Designing a minibinder against a Nitrospina acyl-CoA thioesterase

The target was an acyl-CoA thioesterase from Nitrospina sp.

Target sequence: MSLTVPTIIKRQVNWGDQAPYMHVNNSLFFRWMESSWATFLMESGTPELIQGNQLNLILVSINCQFKKQVNFPDTILITCELSDIQHAFIIFKHQVWSSSEQALSSHGESKVVLYDRQVEKIKTIPLHLRELFGKHQISGSKNVQEFLKGNL

Starting binder sequence: MSRRRFEPAKVHVTALSDNRSLFDIEADGVSLTFEGHVPADLIRYVPLAIDGNTITIRFPYKDDQ

Modelled complex:
């Protein structure tokens, strides 16, 4: 069985990432998910939406369902794919995989909106951005199982 | 319709830049640090829900929505 997504990032688990009870702090999962949708933007050709100072994608909500703890040492794969794109918001879906366990550790969603700081308003998603995000979603083809195998 | 499990969390917010902030969040026995693309000047409260193994954080922006 394989999972194909447009964006995968890798992170090394450091010793200090663990809670006092020998597993990775839940806070880190949220940071990983944010990094993955930022990477989706970079890969789709829209880095100004997080690095610029005019129009930005900003987070409206984020959730994570924890399924399996992560421990040092490990290499974590975080996926990002477009789950929904509506008139005024975008939802990204994430999976977090443990290489040492060869298993899904968590999954979640990030909901973002487009904010225009100059006029201080949330804006509708313009057509050209919808086209860029959709193109990356369709053309991206990274296999999670191949990435997990490469980290063994 | 909002779920009944969302509660305002005890939150300390530190602006890191115009569009990024650090949140120290405490609710229902959970302590969580979140850093992300959330403009601090737009946030008045941070609803948090814990439902089994799922944590959900919301960032409501100005009432002009």
């Amino acid at each position: 069985m394989s999972l194909t997504v447009p964006t995968i990032i890798k992170r090394q688990v450091n010793w200090g990432d663990q809670a006092p009870y020998m597993h990775v702090n839940n806070s880190l999962f949220f940071r990983w998910m944010e990094s993955s949708w930022a990477t989706f933007l970079m890969e789709s050709g829209t880095p100004e939406l997080i690095q610029g100072n005019q129009l930005n994608l900003i987070l409206v909500s984020i959730n994570c369902q924890f399924k399996k703890q992560v421990n040092f040492p490990d290499t974590i794969l975080i996926t990002c794919e477009l789950s929904d794109i509506q008139h005024a918001f975008i939802i990204f879906k994430h999976q977090v995989w443990s290489s040492s366990e060869q298993a899904l550790s968590s999954h979640g969603e990030s909901k973002v909106v487009l904010y225009d700081r100059q006029v201080e308003k949330i804006k509708t998603i313009p057509l050209h951005l919808r086209e860029l995000f959709g193109k990356h979603q369709i053309s991206g083809s990274k296999n999670v199982q191949e990435f997990l195998k490469g980290n063994l | 319709m909002s779920r009944r499990r969302f509660e305002p969390a005890k939150v300390h917010v530190t602006a890191l830049s115009d569009n990024r902030s650090l949140f120290d969040i405490e609710a229902d026995g959970v302590s969580l640090t979140f850093e992300g693309h959330v403009p601090a000047d737009l946030i008045r409260y941070v609803p948090l829900a814990i439902d089994g193994n799922t944590i959900t954080i919301r960032f409501p922006y100005k009432d002009d929505q």

All structures here were computed, and every effect on binding is a prediction drawn from them rather than a measurement.

The first design introduced Leu32→Ile/Ile57→Ala/Lys62→Val into the binder, and the predicted effect was negative. Ile32 rested against the target's Ser27 and Phe30 as leucine had, and position 62 made no lasting contact in either form. Ala57 kept the backbone hydrogen bond to target Ile62 but no longer packed against that residue or Phe30. Shortening this strand side chain probably left hydrophobic surface uncovered. The starting binder remained the current lead.

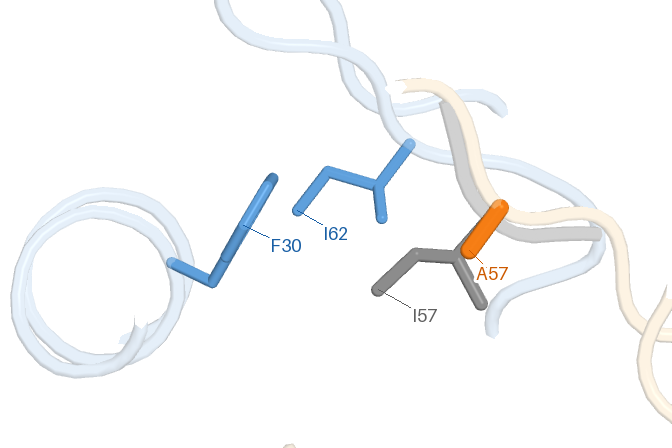
Ile57→Ala beside target Phe30 and Ile62, with the old side chain in gray, the new one in orange and target residues in blue. The close-ups each come from a single predicted structure, whose polar contacts are dashed; the discussion ignores those that don't recur across predictions.

Glu35→Asp/His37→Ser produced a large predicted loss, and the complex could not be modeled with confidence. Glu35 had only grazed the target. His37, in a binder loop, had packed against target Trp37 and Ile50 and hydrogen-bonded to Glu34 and the backbones of Ile50 and Leu59. Serine may have been too small for that role, although no new contacts could be trusted to confirm this.

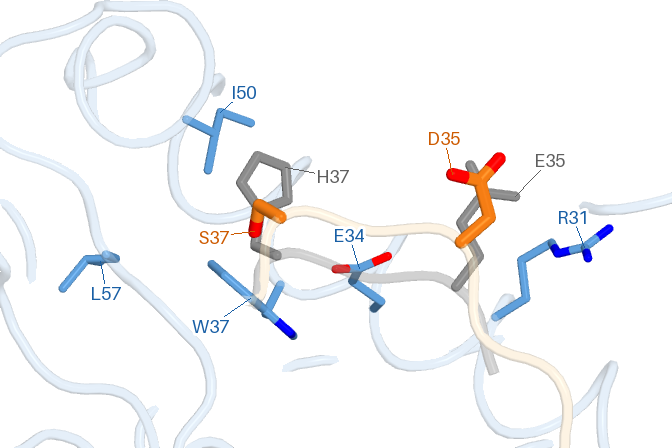
His37→Ser and Glu35→Asp, laid onto the earlier pose, with target Arg31, Glu34, Trp37, Ile50 and Leu57.

For Phe34→Tyr/Arg58→Lys/Tyr61→Gly, the predicted effect was strongly negative. Tyr34 still met target Phe30 and Leu59 but lost Ile62, perhaps because its hydroxyl fitted poorly among nonpolar groups. Gly61 gave up all of tyrosine's contacts with target Ile58, Leu59 and Val60, while position 58 stayed marginal. Either change to an aromatic residue could have been costly.

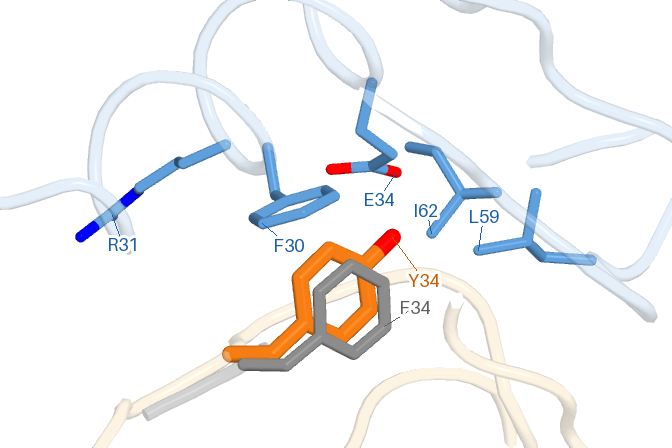
Phe34→Tyr with target Phe30, Arg31, Glu34, Leu59 and Ile62.

Thr56→Ser/Tyr61→Leu gave a predicted gain. Leu61 surrendered tyrosine's contacts with target Leu59, including a hydrogen bond, but kept Ile58 and Val60 and reached Tyr115 and Ile122. A branched aliphatic side chain plausibly suited this hydrophobic patch. Ser56 touched target Asn63 more lightly than threonine had, and binder His37 lost its hydrogen bond to Ile50. Both substitutions were carried forward in the new current lead.

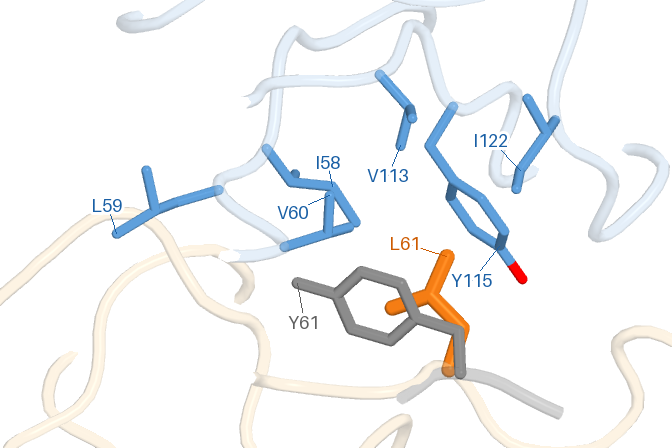
Tyr61→Leu among target Ile58, Leu59, Val60, Val113, Tyr115 and Ile122.

A large predicted loss followed Leu32→Ser/Gly36→Asn/His37→Leu. Ser32 stayed against target Ser27, and Asn36 added a hydrogen bond to the Leu59 backbone. Leu37 packed against Ile50 and Asn56, but histidine's hydrogen bonds to Glu34 and Leu59 and its contact with target Trp37 disappeared. Binder Asp18 and Asn19 also lost hydrogen bonds. Nonpolar bulk at position 37 apparently could not replace a polar network.

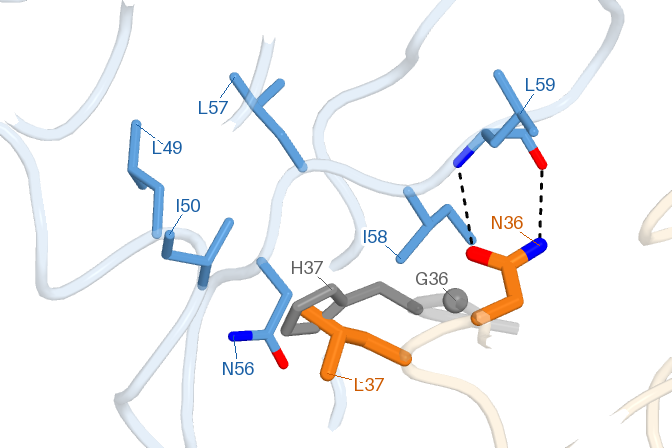
His37→Leu and Gly36→Asn, with the old binder laid onto the new pose, near target Leu49, Ile50 and Asn56 through Leu59.

Leu32→Ser/Ile55→Leu also had a strongly negative predicted effect. Ser32 slipped away from target Ser27. Leu55 retained the backbone pairing with Cys64 and the contact with Phe30, but lost Phe66. Isoleucine branches at its beta carbon, which favors strands and may have helped it touch both rings, though the serine could share the blame.

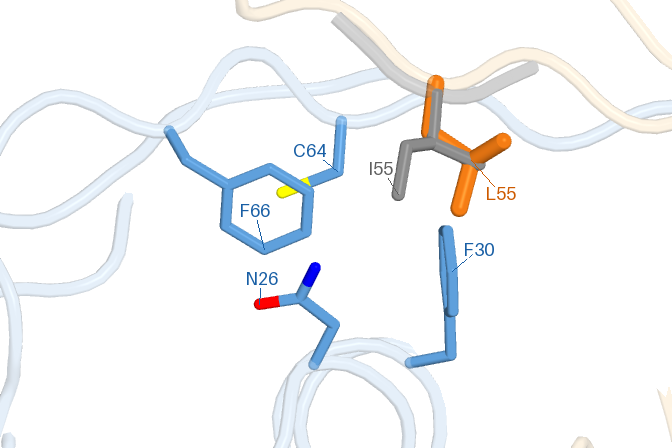
Ile55→Leu with target Asn26, Phe30, Cys64 and Phe66.

With Thr54→Ile/Arg58→Leu, the predicted effect was neutral. Ile54 lay against target Gln65 as threonine had, Leu58 settled against Ser61, and binder Asn53 gained a hydrogen bond to the Phe66 backbone. Hydrophobic side chains seemed to offer little beside these polar residues, and the current lead was kept.

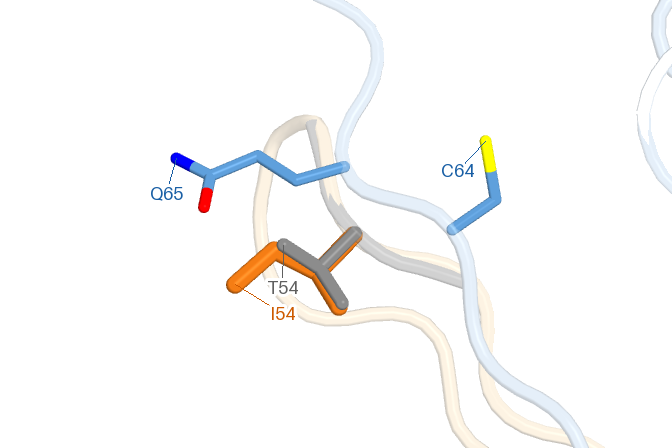
Thr54→Ile beside target Cys64 and Gln65.

The predicted effect of Glu35→Pro/Gly36→Ala/Asn53→Asp was positive. Pro35 packed against target Arg31 in place of glutamate's salt bridge, and Ala36 only brushed the surface. Asp53 kept the backbone pairing with Phe66, packed against Gln65 and Phe66, and hydrogen-bonded to Gln65. Elsewhere, binder His37 gained a hydrogen bond to Asn56, while Phe34 and Leu61 shed some packing. Proline and alanine may also have stiffened the backbone, so no single substitution could be credited. All three entered the current lead.

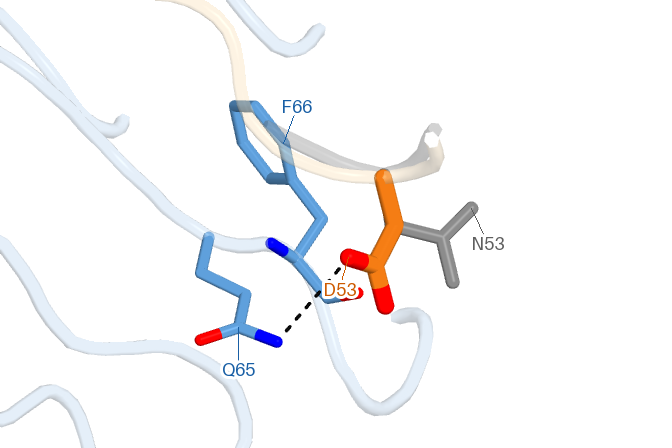
Asn53→Asp beside target Gln65 and Phe66.

Leu48→Met/Ala49→Lys brought neither a predicted gain nor a loss. These binder strand positions had no persistent contact with the target before or after. Binder Asn19 lost its hydrogen bond to Arg117 without evident cost, and the substitutions were not retained.

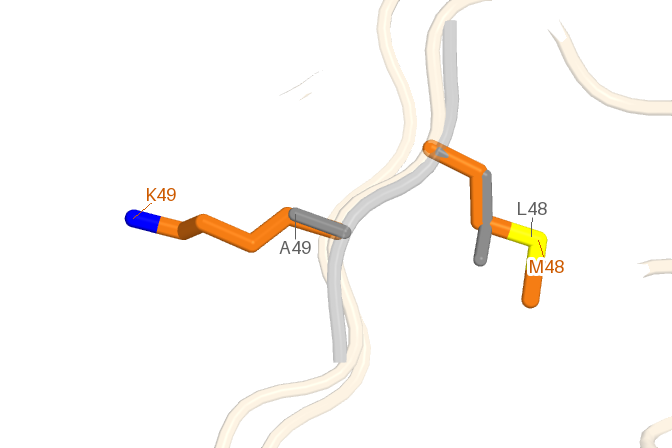
Leu48→Met and Ala49→Lys, with no target residue near enough to be drawn.

Asp18→Gln/Asn19→Gln/Ile55→Met led to a large predicted loss. The binder loop at 18 and 19 let go of target Asn56, Ile58 and Arg117. Met55, like leucine earlier, held Phe30 but not Phe66. Binder Arg20, Leu32 and Thr33 lost contacts too, suggesting that the interface had loosened well beyond the altered sites.

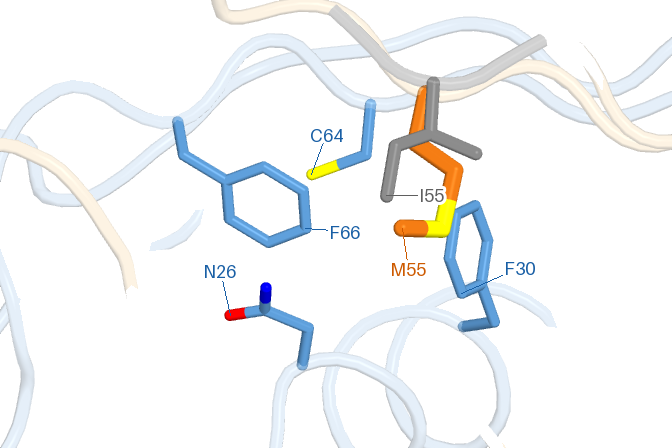
Ile55→Met with target Asn26, Phe30, Cys64 and Phe66.

The design carrying Asp53→Gly/Ile55→Val/Ser56→Gln showed a predicted loss. Gly53 kept only its backbone pairing with target Phe66, Gln56 packed against Asn63, and binder Asn19 and His37 each lost hydrogen bonding. Val55, beta-branched and nonpolar like isoleucine, still touched both Phe30 and Phe66. That may explain why the penalty was milder than in the designs with leucine or methionine there.

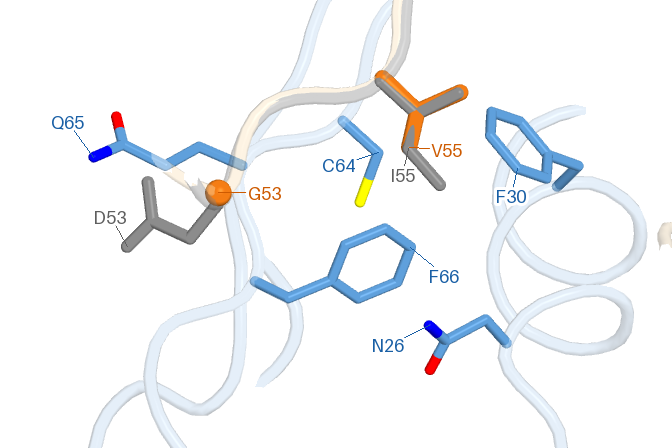
Ile55→Val and Asp53→Gly near target Asn26, Phe30, Cys64, Gln65 and Phe66.

His37→Asn/Asp53→Asn left predicted binding essentially unchanged. Asn37 lost target Ile50 and Asn56, but preserved the backbone hydrogen bonds to Glu34 and Leu59, packed against Trp37 and bonded to the Leu57 backbone. A medium-sized polar side chain therefore seemed sufficient. Returning position 53 to asparagine removed its contacts with Gln65, hinting that aspartate alone had not driven the earlier gain. The current lead stood.

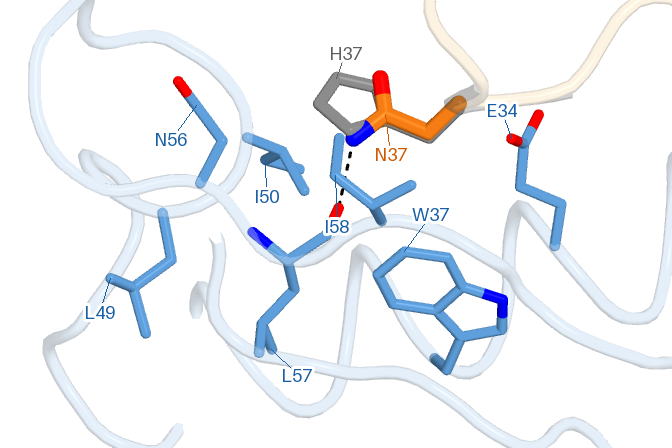
His37→Asn with target Glu34, Trp37, Leu49, Ile50, Asn56, Leu57 and Ile58.

Phe34→Leu/Ile55→Thr was strongly negative in its predicted effect. Leu34 still packed against target Phe30, though with a smaller side chain. Thr55 lost Phe66, and neighboring binder Thr54 lost Gln65. Threonine has valine's shape but carries a hydroxyl, so position 55 appeared to need nonpolar character as well as branching.

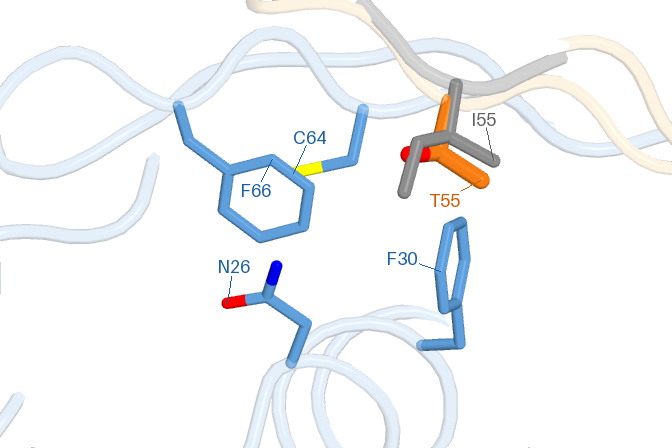
Ile55→Thr with target Asn26, Phe30, Cys64 and Phe66.

Asn19→Asp/Leu42→Glu incurred a large predicted loss. Asp19 formed a salt bridge with target Arg117 but abandoned Asn56 and Ile58. Glu42 lost leucine's packing against Tyr115, and binder residues 32 to 34 lost contacts with the helix bearing Ser27 and Phe30. The new charge pair probably could not repay the lost packing and hydrogen bonds.

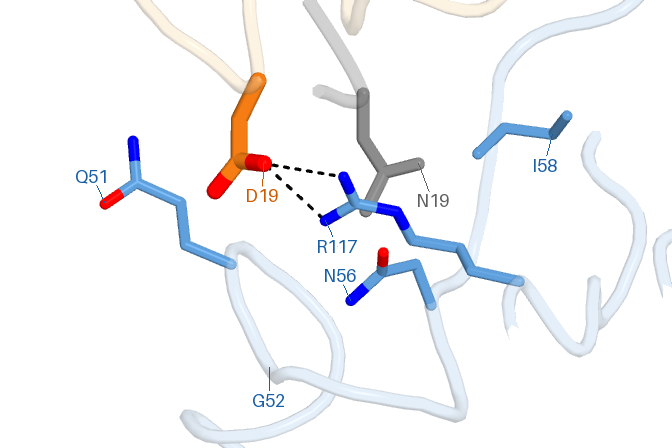
Asn19→Asp near target Gln51, Gly52, Asn56, Ile58 and Arg117.

For Phe34→Trp/Ala36→His, the predicted loss was again large. Trp34 added packing against target Glu34, Leu59 and Ile62 and a hydrogen bond to Glu34. His36 packed against Leu59 and bonded to its backbone. These local contacts did not explain the result. Binder Asn19 did lose Asn56 and Ile58, so the larger rings may have displaced the binder.

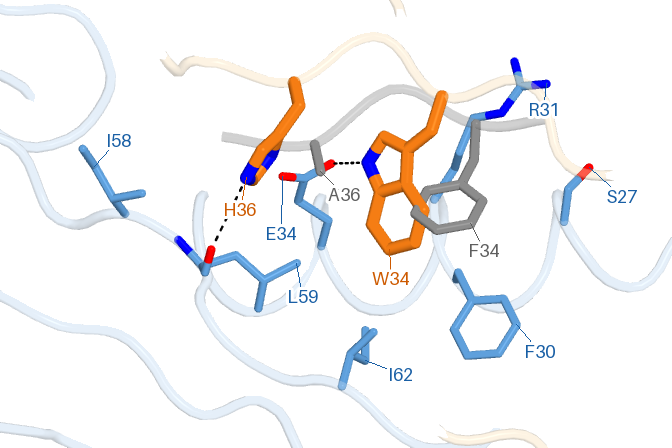
Phe34→Trp and Ala36→His with target Ser27, Phe30, Arg31, Glu34, Ile58, Leu59 and Ile62.

Thr33→His/Val38→Trp/Ser56→His had a sharply negative predicted effect. His33 kept the backbone hydrogen bond to target Ser27, and His56 packed against Asn63. Trp38 lay against Leu59 as valine had and added a hydrogen bond to its backbone. Binder Asn19, however, lost its hydrogen bonds to Asn56 and Arg117, again suggesting that added bulk had disturbed the fit.

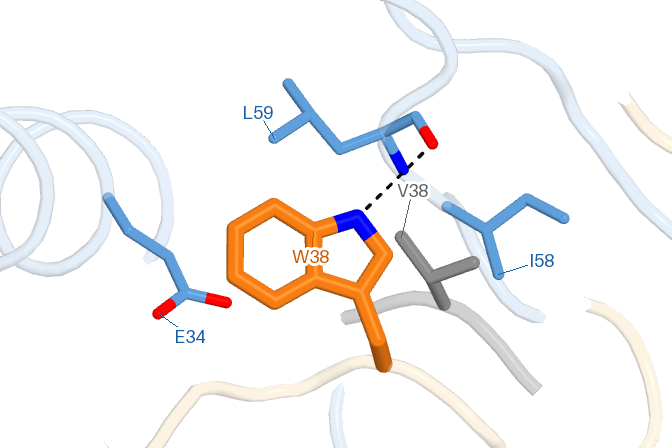
Val38→Trp beside target Glu34, Ile58 and Leu59.

Asp18→Gln/Arg20→Glu/Ser56→Asn was neutral in the predictions and was not adopted. Gln18 kept the backbone hydrogen bond to target Arg117 and packed against it, while the binder's Asn56 met target Asn63. Glu20 lost arginine's salt bridge with Glu34, which thus looked dispensable, unless the new packing compensated. Gln18 by itself was now an unlikely cause of the earlier large loss.

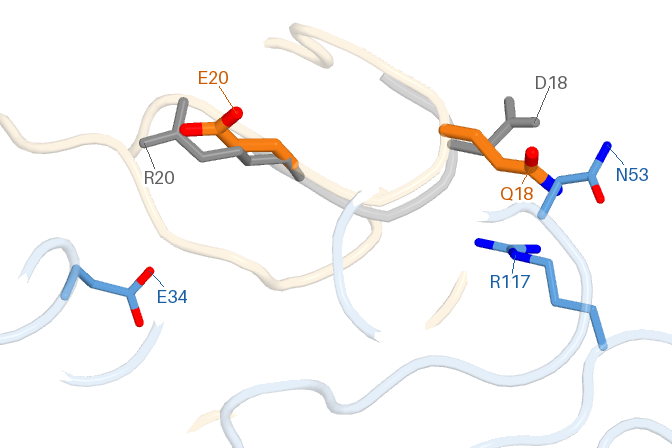
Asp18→Gln and Arg20→Glu near target Glu34, Asn53 and Arg117.

Asp41→Gln/Leu42→Trp/Phe59→Ile resulted in a predicted loss. Gln41 forfeited the salt bridge to target Arg117, although binder Asp18 formed one instead. Trp42 kept the packing against Tyr115 and added a hydrogen bond, and Ile59 preserved phenylalanine's contacts with Leu59 and Val60. Reduced hydrophobic coverage or weakened contacts at binder Asn19 might have been responsible, but the cause was unclear.

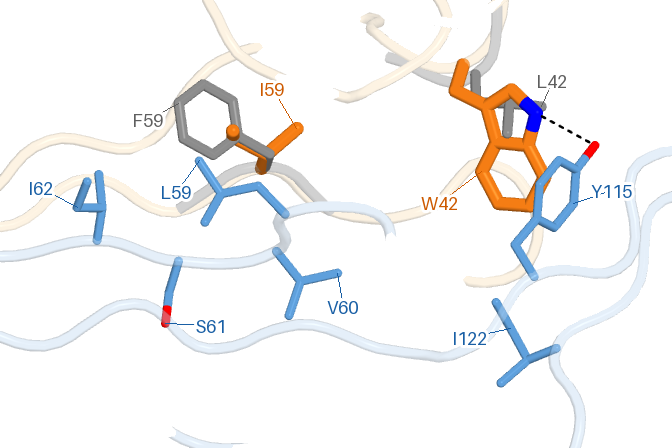
Phe59→Ile and Leu42→Trp with target Leu59 through Ile62, Tyr115 and Ile122.

The best design overall carried Glu35→Pro/Gly36→Ala/Asn53→Asp/Thr56→Ser/Tyr61→Leu. It showed a predicted gain over the starting binder, with a confidently modeled interface.

Final binder sequence: MSRRRFEPAKVHVTALSDNRSLFDIEADGVSLTFPAHVPADLIRYVPLAIDGDTISIRFPLKDDQ

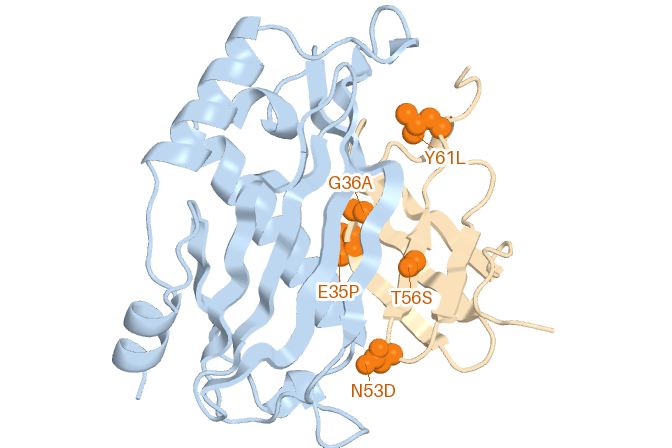
The final complex, with the target in pale blue, the binder in pale orange and side chains that differ from the start as orange spheres.

Taken together, and allowing that substitutions were always tested in groups, the predictions favored a binder that paired its backbone with target Val60, Ile62, Cys64 and Phe66 and covered the adjoining hydrophobic surface. On the binder, this meant isoleucine at 55 and 57, phenylalanine at 34 and leucine at 32 around target Phe30, with Phe59 and Leu61 over Val60 and its neighbors. Position 37 suited histidine or asparagine. Asn19, Asp41 and Leu42 engaged the region around target Asn56, Tyr115 and Arg117, while binder positions 48, 49, 54 and 58 appeared tolerant. The predictions argued against designs that truncated the hydrophobic anchors, put polar or non-beta-branched residues at 55, placed a charge at 42, or added bulk at 34, 36 or 38, even when that bulk made new hydrogen bonds.